# Mutations in a minibinder against Hyloidea ASC

The target is apoptosis-associated speck-like protein containing a CARD (ASC), an inflammasome adaptor, from the frog group Hyloidea. The sequence used may represent a single domain.

Target sequence: MSGYTSQETTKMEDQGAAAGDENHFVDEHRTELIQRVTLVSPILDDLLQLRLLTCEAYNKVRRIQTSEDQMRELYDYVNSWGSKDKDKFLQSLIKHNSPLIRDLEGS

The site comprises target residues E22–F25 and E28, a largely helical stretch from S83 to E105, and the terminal S107. All structures and binding effects described here are predicted by computation, and none is measured.

Starting minibinder, 74 residues: SNYLEEFLRDEGGFSDAQVRAVVDVRNSAKTPKGRNQIKAAYYLYRIELSGKKFKDLSESDKEAIIKALVKRLQ

The predicted pose of the binder on its target:
């Protein structure tokens, strides 16, 4: 008398390898980046220069008092960006926080 | 995979032989890295080795990046 189907189907539906692509690196590591990027201003400067933030968005994030909340607010904008714009954010993160990005890439 | 090949060719500007080398090593690795991990590794090594914009990389800098990526994937 069988009658069980495994309700845990994740191993049979491991589709990530078949698709070849994952979420963008900055989305995959959102929590760690929010918690561990402590100096946000240089990243905001890069993103303003690249036109990825309006002056209004830039100023709004800058006036937030903690780096963690600055990064959370920044991610509200990042959510709307395409992959190539997220690449520009990643490059700014690497420029200003390369040991952190190296650590996350290695894990 | 076409995603990794496309990235290395189009963003990296690597030759077909260089792209093949990276893809073959990644496919043989015990724990193959995804395209976004390899993309991050590429940008890390480019900045560490060159500091130049992508379009300004010399062939020797590109070869050094390929060697570093291959080593990273082993």
């Amino acid at each position: 008398m069988s009658g069980y189907t495994s309700q845990e189907t994740t191993k049979m539906e491991d589709q990530g390898a078949a698709a070849g692509d994952e979420n963008h690196f900055v989305d995959e590591h959102r929590t760690e980046l929010i918690q561990r990027v402590t100096l946000v201003s240089p990243i905001l400067d890069d993103l303003l220069q690249l036109r990825l933030l309006t002056c209004e968005a830039y100023n709004k994030v800058r006036r937030i008092q903690t780096s963690e909340d600055q990064m959370r607010e920044l991610y509200d904008y990042v959510n709307s960006w395409g992959s190539k714009d997220k690449d520009k954010f990643l490059q700014s993160l690497i420029k200003h926080n390369s040991p952190l990005i190296r650590d996350l890439e290695g894990s | 995979s076409n995603y990794l090949e496309e990235f290395l060719r189009d963003e990296g500007g690597f030759s077909d032989a260089q792209v093949r080398a990276v893809v073959d090593v990644r496919n043989s690795a015990k724990t193959p890295k995804g395209r976004n991990q390899i993309k991050a590794a590429y940008y890390l090594y480019r900045i560490e080795l060159s500091g130049k914009k992508f379009k300004d990389l010399s062939e020797s800098d590109k070869e050094a990046i390929i060697k570093a990526l291959v080593k990273r994937l082993q």

The starting binder cannot be placed on the target with confidence. Each design is made from, and compared with, the best sequence so far, called the parent. Mutations always refer to the binder.

## Design 1: E59D

With E59D, predicted binding deteriorates relative to the parent. The mutation shortens an acidic side chain in helix 4. Neither sequence docks reliably, so no contact explains the difference, and E59 stays.

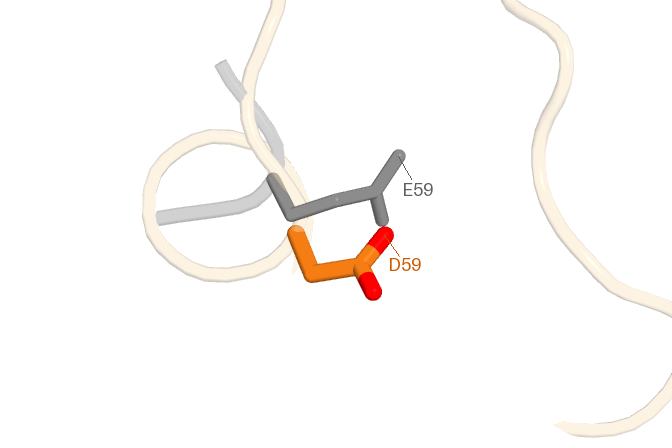
E59D with the old binder laid onto the new pose, in the colors used for all close-ups (old side chain gray, new orange, target blue), although here no target residue is near enough to draw. These views use one predicted model apiece and draw its polar contacts as dashes; some don't hold up in repeat predictions, and the text doesn't count them.

## Design 2: K33H

The K33H variant is predicted to bind less avidly than the parent. A flexible cation in helix 3 becomes a mostly neutral ring. The placement remains uncertain, leaving the cause unknown, and K33 is kept.

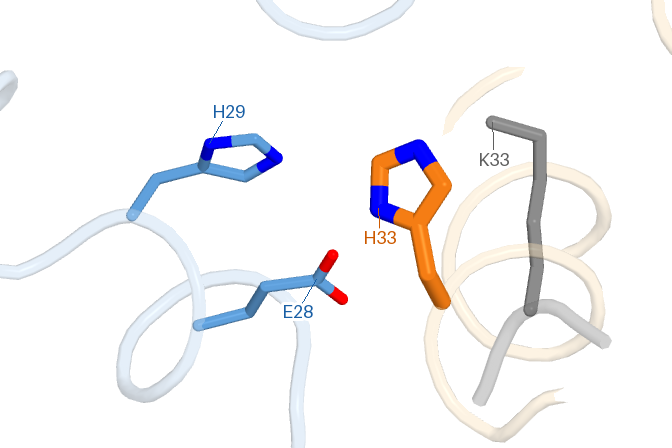
K33H with target E28 and H29, the old binder laid onto the new pose.

## Design 3: Y43M

For Y43M, the modelled interface binds worse. Methionine removes an aromatic ring and hydroxyl from helix 3, but without a dependable complex the loss cannot be traced to a contact. Y43 remains.

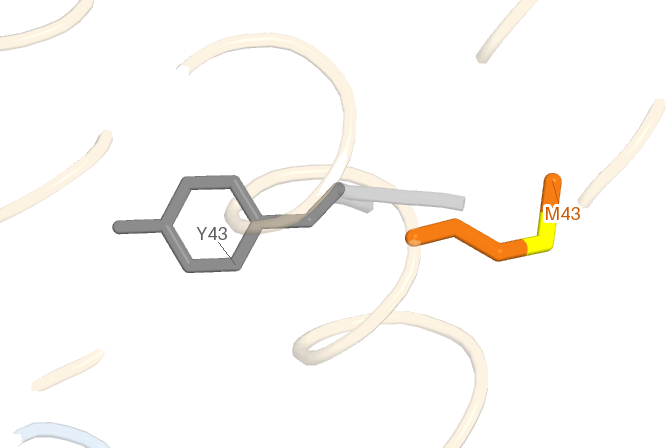
Y43M, the old binder laid onto the new pose, with no target residue in drawing range.

## Design 4: S50D

S50D weakens predicted binding relative to the parent. It adds a negative charge late in helix 3. Docking is again too uncertain to suggest a reason, and the mutation is dropped.

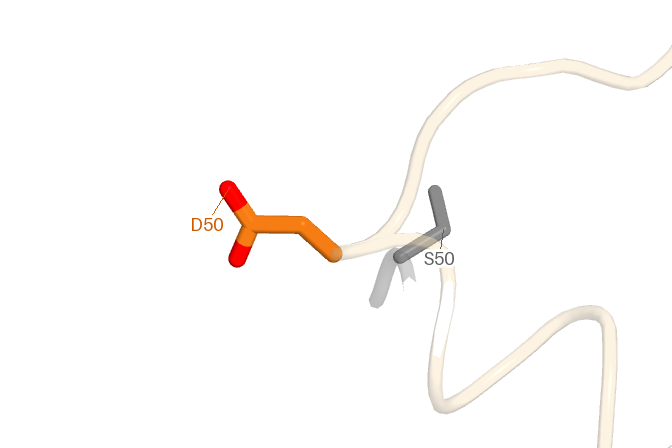
S50D, with no target residue close enough to show.

## Design 5: R46W

The R46W variant is expected to bind far more avidly than the parent. The binder now takes up a defined position, with helix 3 against the target, yet W46 itself makes no persistent contact with it. The benefit may be indirect, with the large ring stabilizing the binder or the loss of arginine easing its approach. R46W is carried forward.

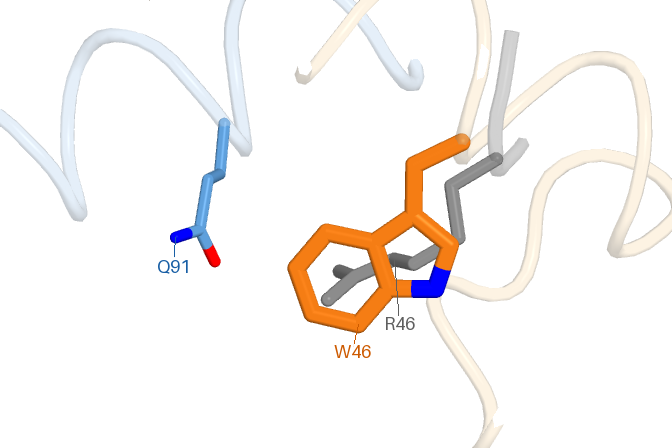
R46W with target Q91.

## Design 6: R72A

For R72A, the interface is predicted to bind far worse. In the parent, R72 in helix 4 forms a salt bridge with target E105. Alanine offers neither the charge nor the reach, and the complex loses its defined arrangement. This suggests that the ion pair helps anchor the binder, and R72 is retained.

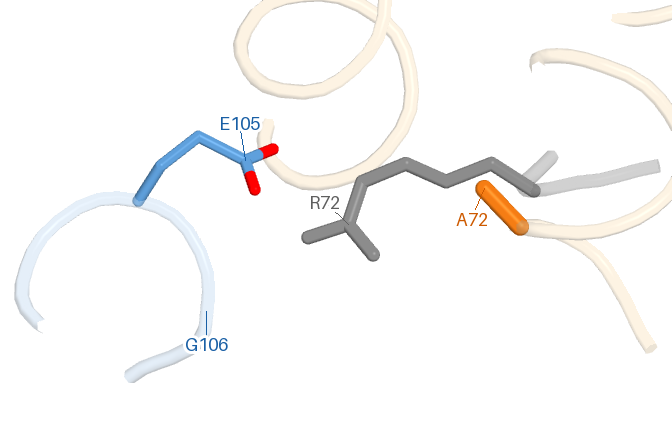
R72A with target E105 and G106, the variant laid onto the earlier design's pose.

## Design 7: L44H

With L44H, computed binding deteriorates. L44 in helix 3 rests against target I94, I101, R102 and E105. Histidine keeps these neighbors and adds hydrogen bonds to S98 and E105. The binder shifts, with its Y43 exchanging a hydrogen bond to target Q91 for one to D87, and its I47 leaving K95 and meeting Q91. Burying a polar ring beside the isoleucines may cost more than the new bonds return, and leucine stays.

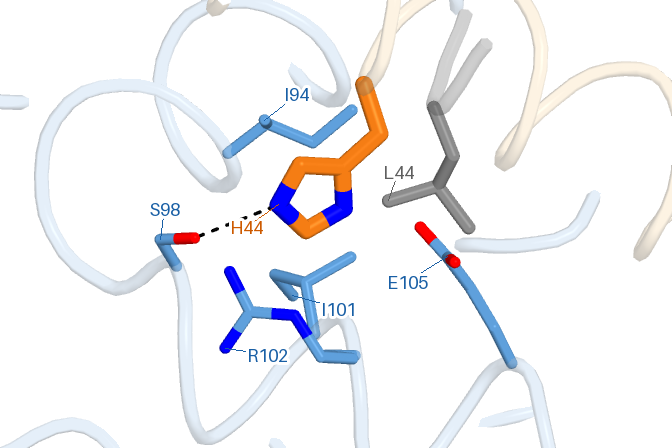
L44H with target I94, S98, I101, R102 and E105.

## Design 8: I47Y

The I47Y variant is predicted to bind more avidly than the parent. I47 in helix 3 touches target I94 and K95. Tyrosine preserves those contacts, extends to S98 and hydrogen-bonds to the K95 backbone, so a ring with a polar tip appears to suit this edge of the hydrophobic patch.

The binder also repositions. Its Y3 and F7 meet target K84 and Q91, respectively, and its E6 forms a salt bridge with K84, while Y43 loses its hydrogen bond to Q91. These changes may share in the effect. I47Y joins the parent.

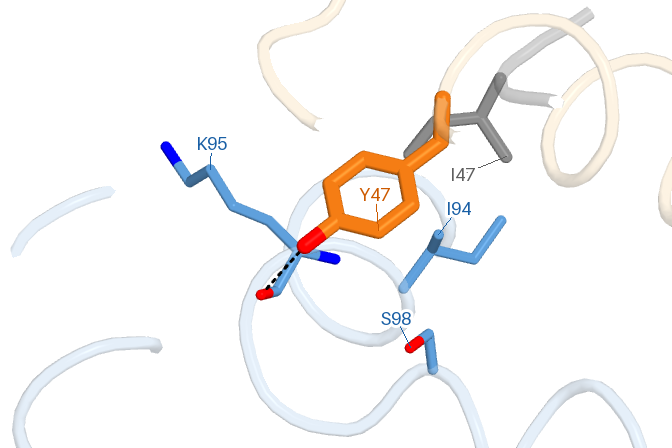
I47Y with target I94, K95 and S98.

## Design 9: Q37K

For Q37K, the modelled interface binds better. Both glutamine and lysine at this helix 3 position hydrogen-bond to the backbone of target E105. Nearby, binder N36 trades a hydrogen bond to the target N23 backbone for one to E28. A positive charge may suit the acidic surroundings, although no new salt bridge appears. The mutation is kept.

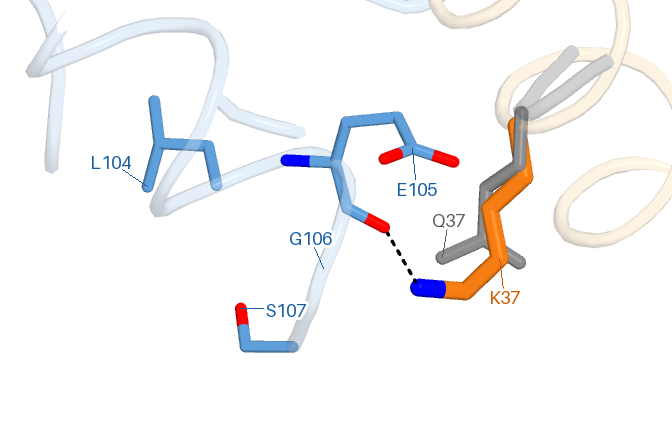
Q37K with target L104, E105, G106 and S107.

## Design 10: A41S/Y45E/V70E

With A41S/Y45E/V70E, predicted binding improves. In helix 3, S41 hydrogen-bonds to target E105, which alanine only touched. E45 forms a salt bridge with target R102, whereas tyrosine had no lasting contact, and binder E48 gives up its own bridge to R102. Position 70 in helix 4 engages the target in neither form.

Elsewhere, binder N36 regains the N23 backbone, F54 meets K95, and K37 lies against E105 instead of bonding to its backbone. Better polar matching around R102 and E105 is a plausible explanation, but no single mutation can be credited. All three are carried forward.

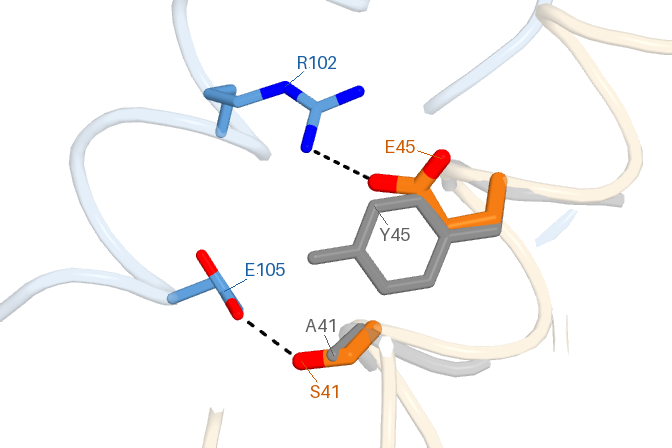
A41S and Y45E with target R102 and E105.

## Design 11: A40R

The A40R variant is expected to bind far less avidly than the parent. A40 in helix 3 fits against target F25 and E105, and with arginine the binder no longer docks reliably. Despite the acidic neighbor, the space is probably too tight for a long, charged side chain. Alanine is retained.

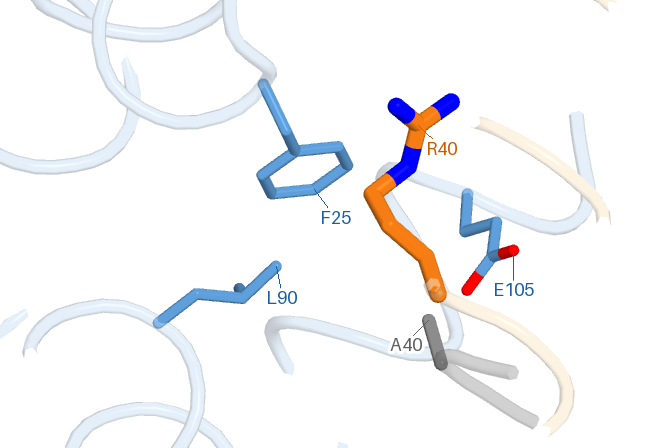
A40R with target F25, L90 and E105.

## Design 12: K53T

For K53T, the computed interface binds worse. Neither residue maintains a target contact from this loop, but the adjacent F54 loses touch with target K95. The branched threonine may alter how the loop presents F54. The parent is unchanged.

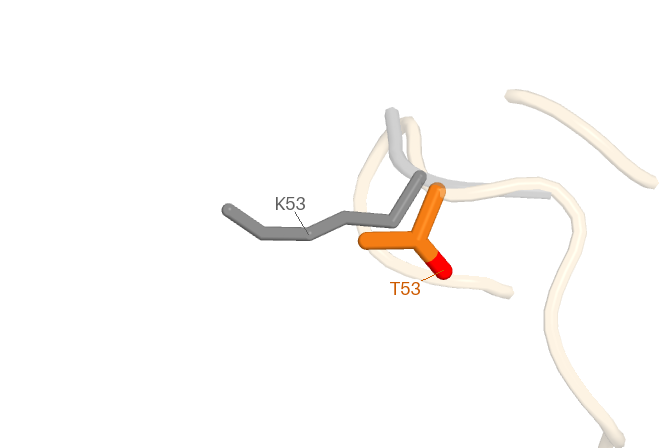
K53T, with no target residue near enough to draw.

## Design 13: N36R

N36R lowers predicted binding relative to the parent. N36 in helix 3 nestles against target H24 and F25 and hydrogen-bonds to E28 and the N23 backbone. Arginine touches N23 and forms a salt bridge with E28, but gives up the rest. Binder K33 moves from E28 to the S107 backbone, A40 loses E105, and F54 loses K95. The compact amide seems to fit better than a long cation, and N36 stays.

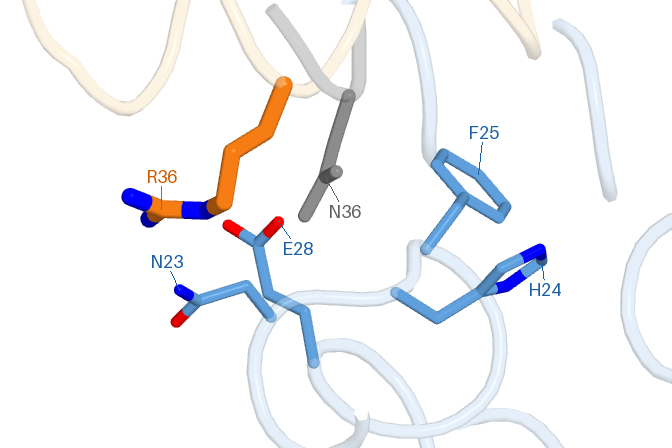
N36R with target N23, H24, F25 and E28.

## Design 14: K39F

The K39F variant is predicted to bind far less avidly than the parent. K39 in helix 3 lies along target D87, forms a salt bridge with it and hydrogen-bonds to S83. Phenylalanine still touches D87 but can make neither polar interaction, probably leaving the carboxylate poorly compensated. Binder N36 also loses its bond to E28, and A40 its contact with E105. Lysine is kept.

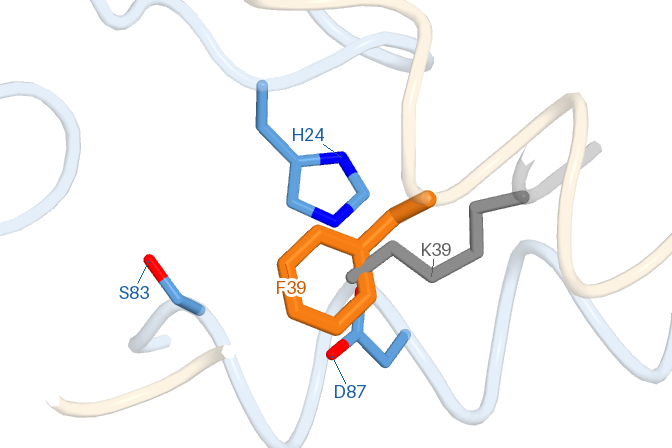
K39F with target H24, S83 and D87.

## Design 15: N36A

For N36A, the interface is predicted to bind worse. Alanine touches only target H24, losing F25 and the hydrogen bonds to N23 and E28, while binder A40 again parts from E105. Together with N36R, this suggests that the position needs both modest size and hydrogen-bonding groups. The mutation is discarded.

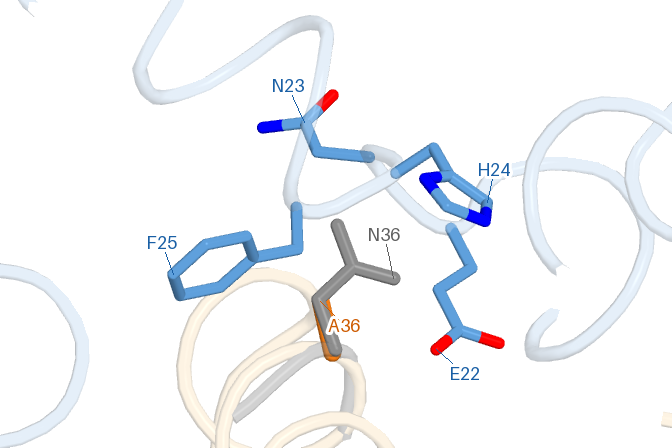
N36A with target E22, N23, H24 and F25, the old binder laid onto the new pose.

## Design 16: Y3K

With Y3K, predicted binding deteriorates sharply. Y3 in helix 1 rests against target K84, and the lysine variant has no dependable placement. The mutation removes a flat packing surface and would bring like charges together, either of which could be responsible. Y3 remains.

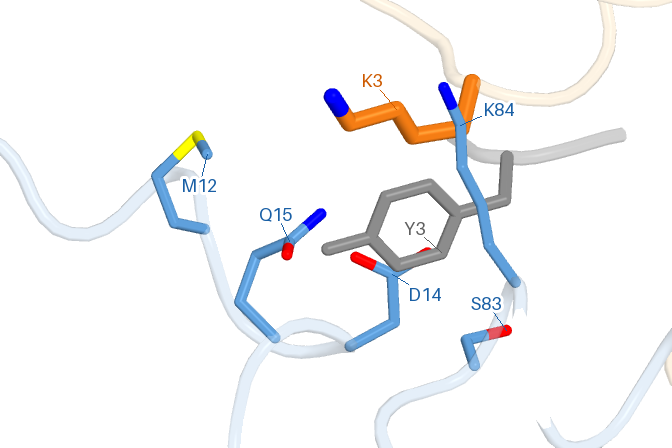
Y3K with target M12, D14, Q15, S83 and K84.

## Design 17: E11G

The E11G variant is expected to bind far less avidly than the parent. Position 11 in helix 1 has no stable target contact with either residue. Binder E48 regains its bridge to R102 and A40 loses E105, changes that hardly account for so large an effect. Glycine may destabilize the helix, and E11 is retained.

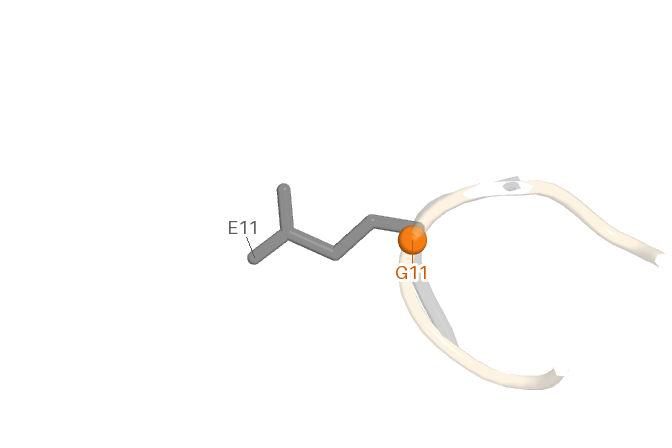
E11G, the old binder laid onto the new pose, with no target residue in drawing range.

## Design 18: P32V/K37Q/E45Y

For P32V/K37Q/E45Y, the modelled interface binds about as well as the parent's. All three positions lie in helix 3. P32 only grazes target E22, whereas valine sits against N23. The other mutations restore starting residues: Q37 hydrogen-bonds to the E105 backbone, and Y45 loses the salt bridge to R102.

Binder E48 takes over that bridge, and binder R72 no longer crowds the like-charged R102. Gains and losses may cancel, but their separate sizes are unknown. The parent stands.

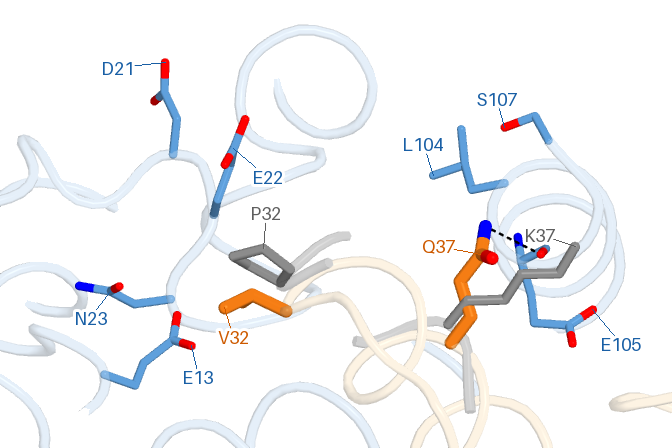
P32V and K37Q with target E13, D21, E22, N23, L104, E105 and S107.

## Design 19: R26V

With R26V, computed binding deteriorates. Neither residue holds a target contact from helix 2, yet binder K39 loses its interactions with target S83 and D87. Valine, which is less favorable in helices, may disturb the support for helix 3. R26 is kept.

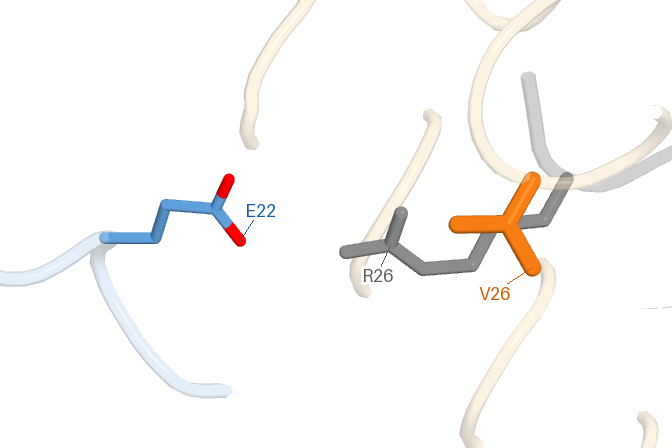
R26V with target E22.

## Final design

The best binder is design 10, carrying Q37K/A41S/Y45E/R46W/I47Y/V70E. It is predicted to bind far better than the starting sequence, with a confidently modelled interface.

Final sequence: SNYLEEFLRDEGGFSDAQVRAVVDVRNSAKTPKGRNKIKASYYLEWYELSGKKFKDLSESDKEAIIKALEKRLQ

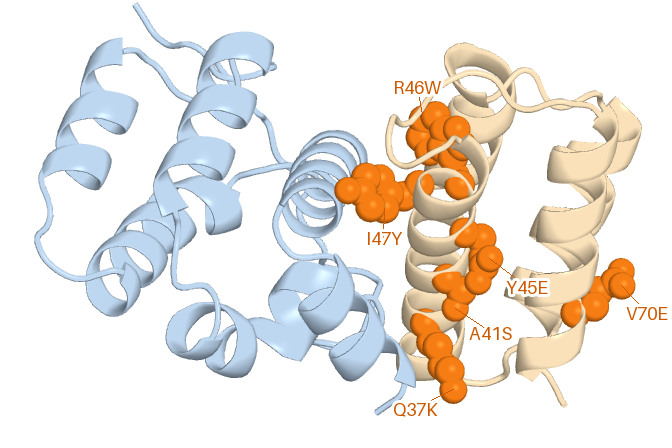
The final complex, with the target pale blue, the binder pale orange and side chains that differ from the start as orange spheres.

## What the predictions favor

The predictions favor an interface carried by binder helix 3. At its center, a small residue at position 40 fits against target F25 and E105, and a nonpolar leucine at 44 covers I94 and I101. Aromatic residues surround them: Y43 along target D87, L90 and Q91, Y47 at I94, K95 and S98, F54 at Q91, I94 and K95, and Y3 at K84.

The polar rim calls for matched partners, chiefly lysine at binder position 39 for target D87 and S83, arginine at 72 for E105, and asparagine at 36 for N23–F25 and E28. Binder R35 also pairs with target E22, although it is untested. K37, S41 and E45 suit the region around target R102 and E105, but a design lacking K37 and E45 is predicted to perform similarly when it also carries V32.

The changes to avoid are bulk at position 40, a polar ring at 44, a much longer or shorter side chain at 36, lysine at 3, and loss of the positive charge at 39 or 72. Adding hydrogen bonds or salt bridges does not by itself improve predicted binding. Residues without lasting target contacts also matter: the predictions favor tryptophan at 46 and the retention of E11, R26 and K53, possibly because they keep the binding surface in shape.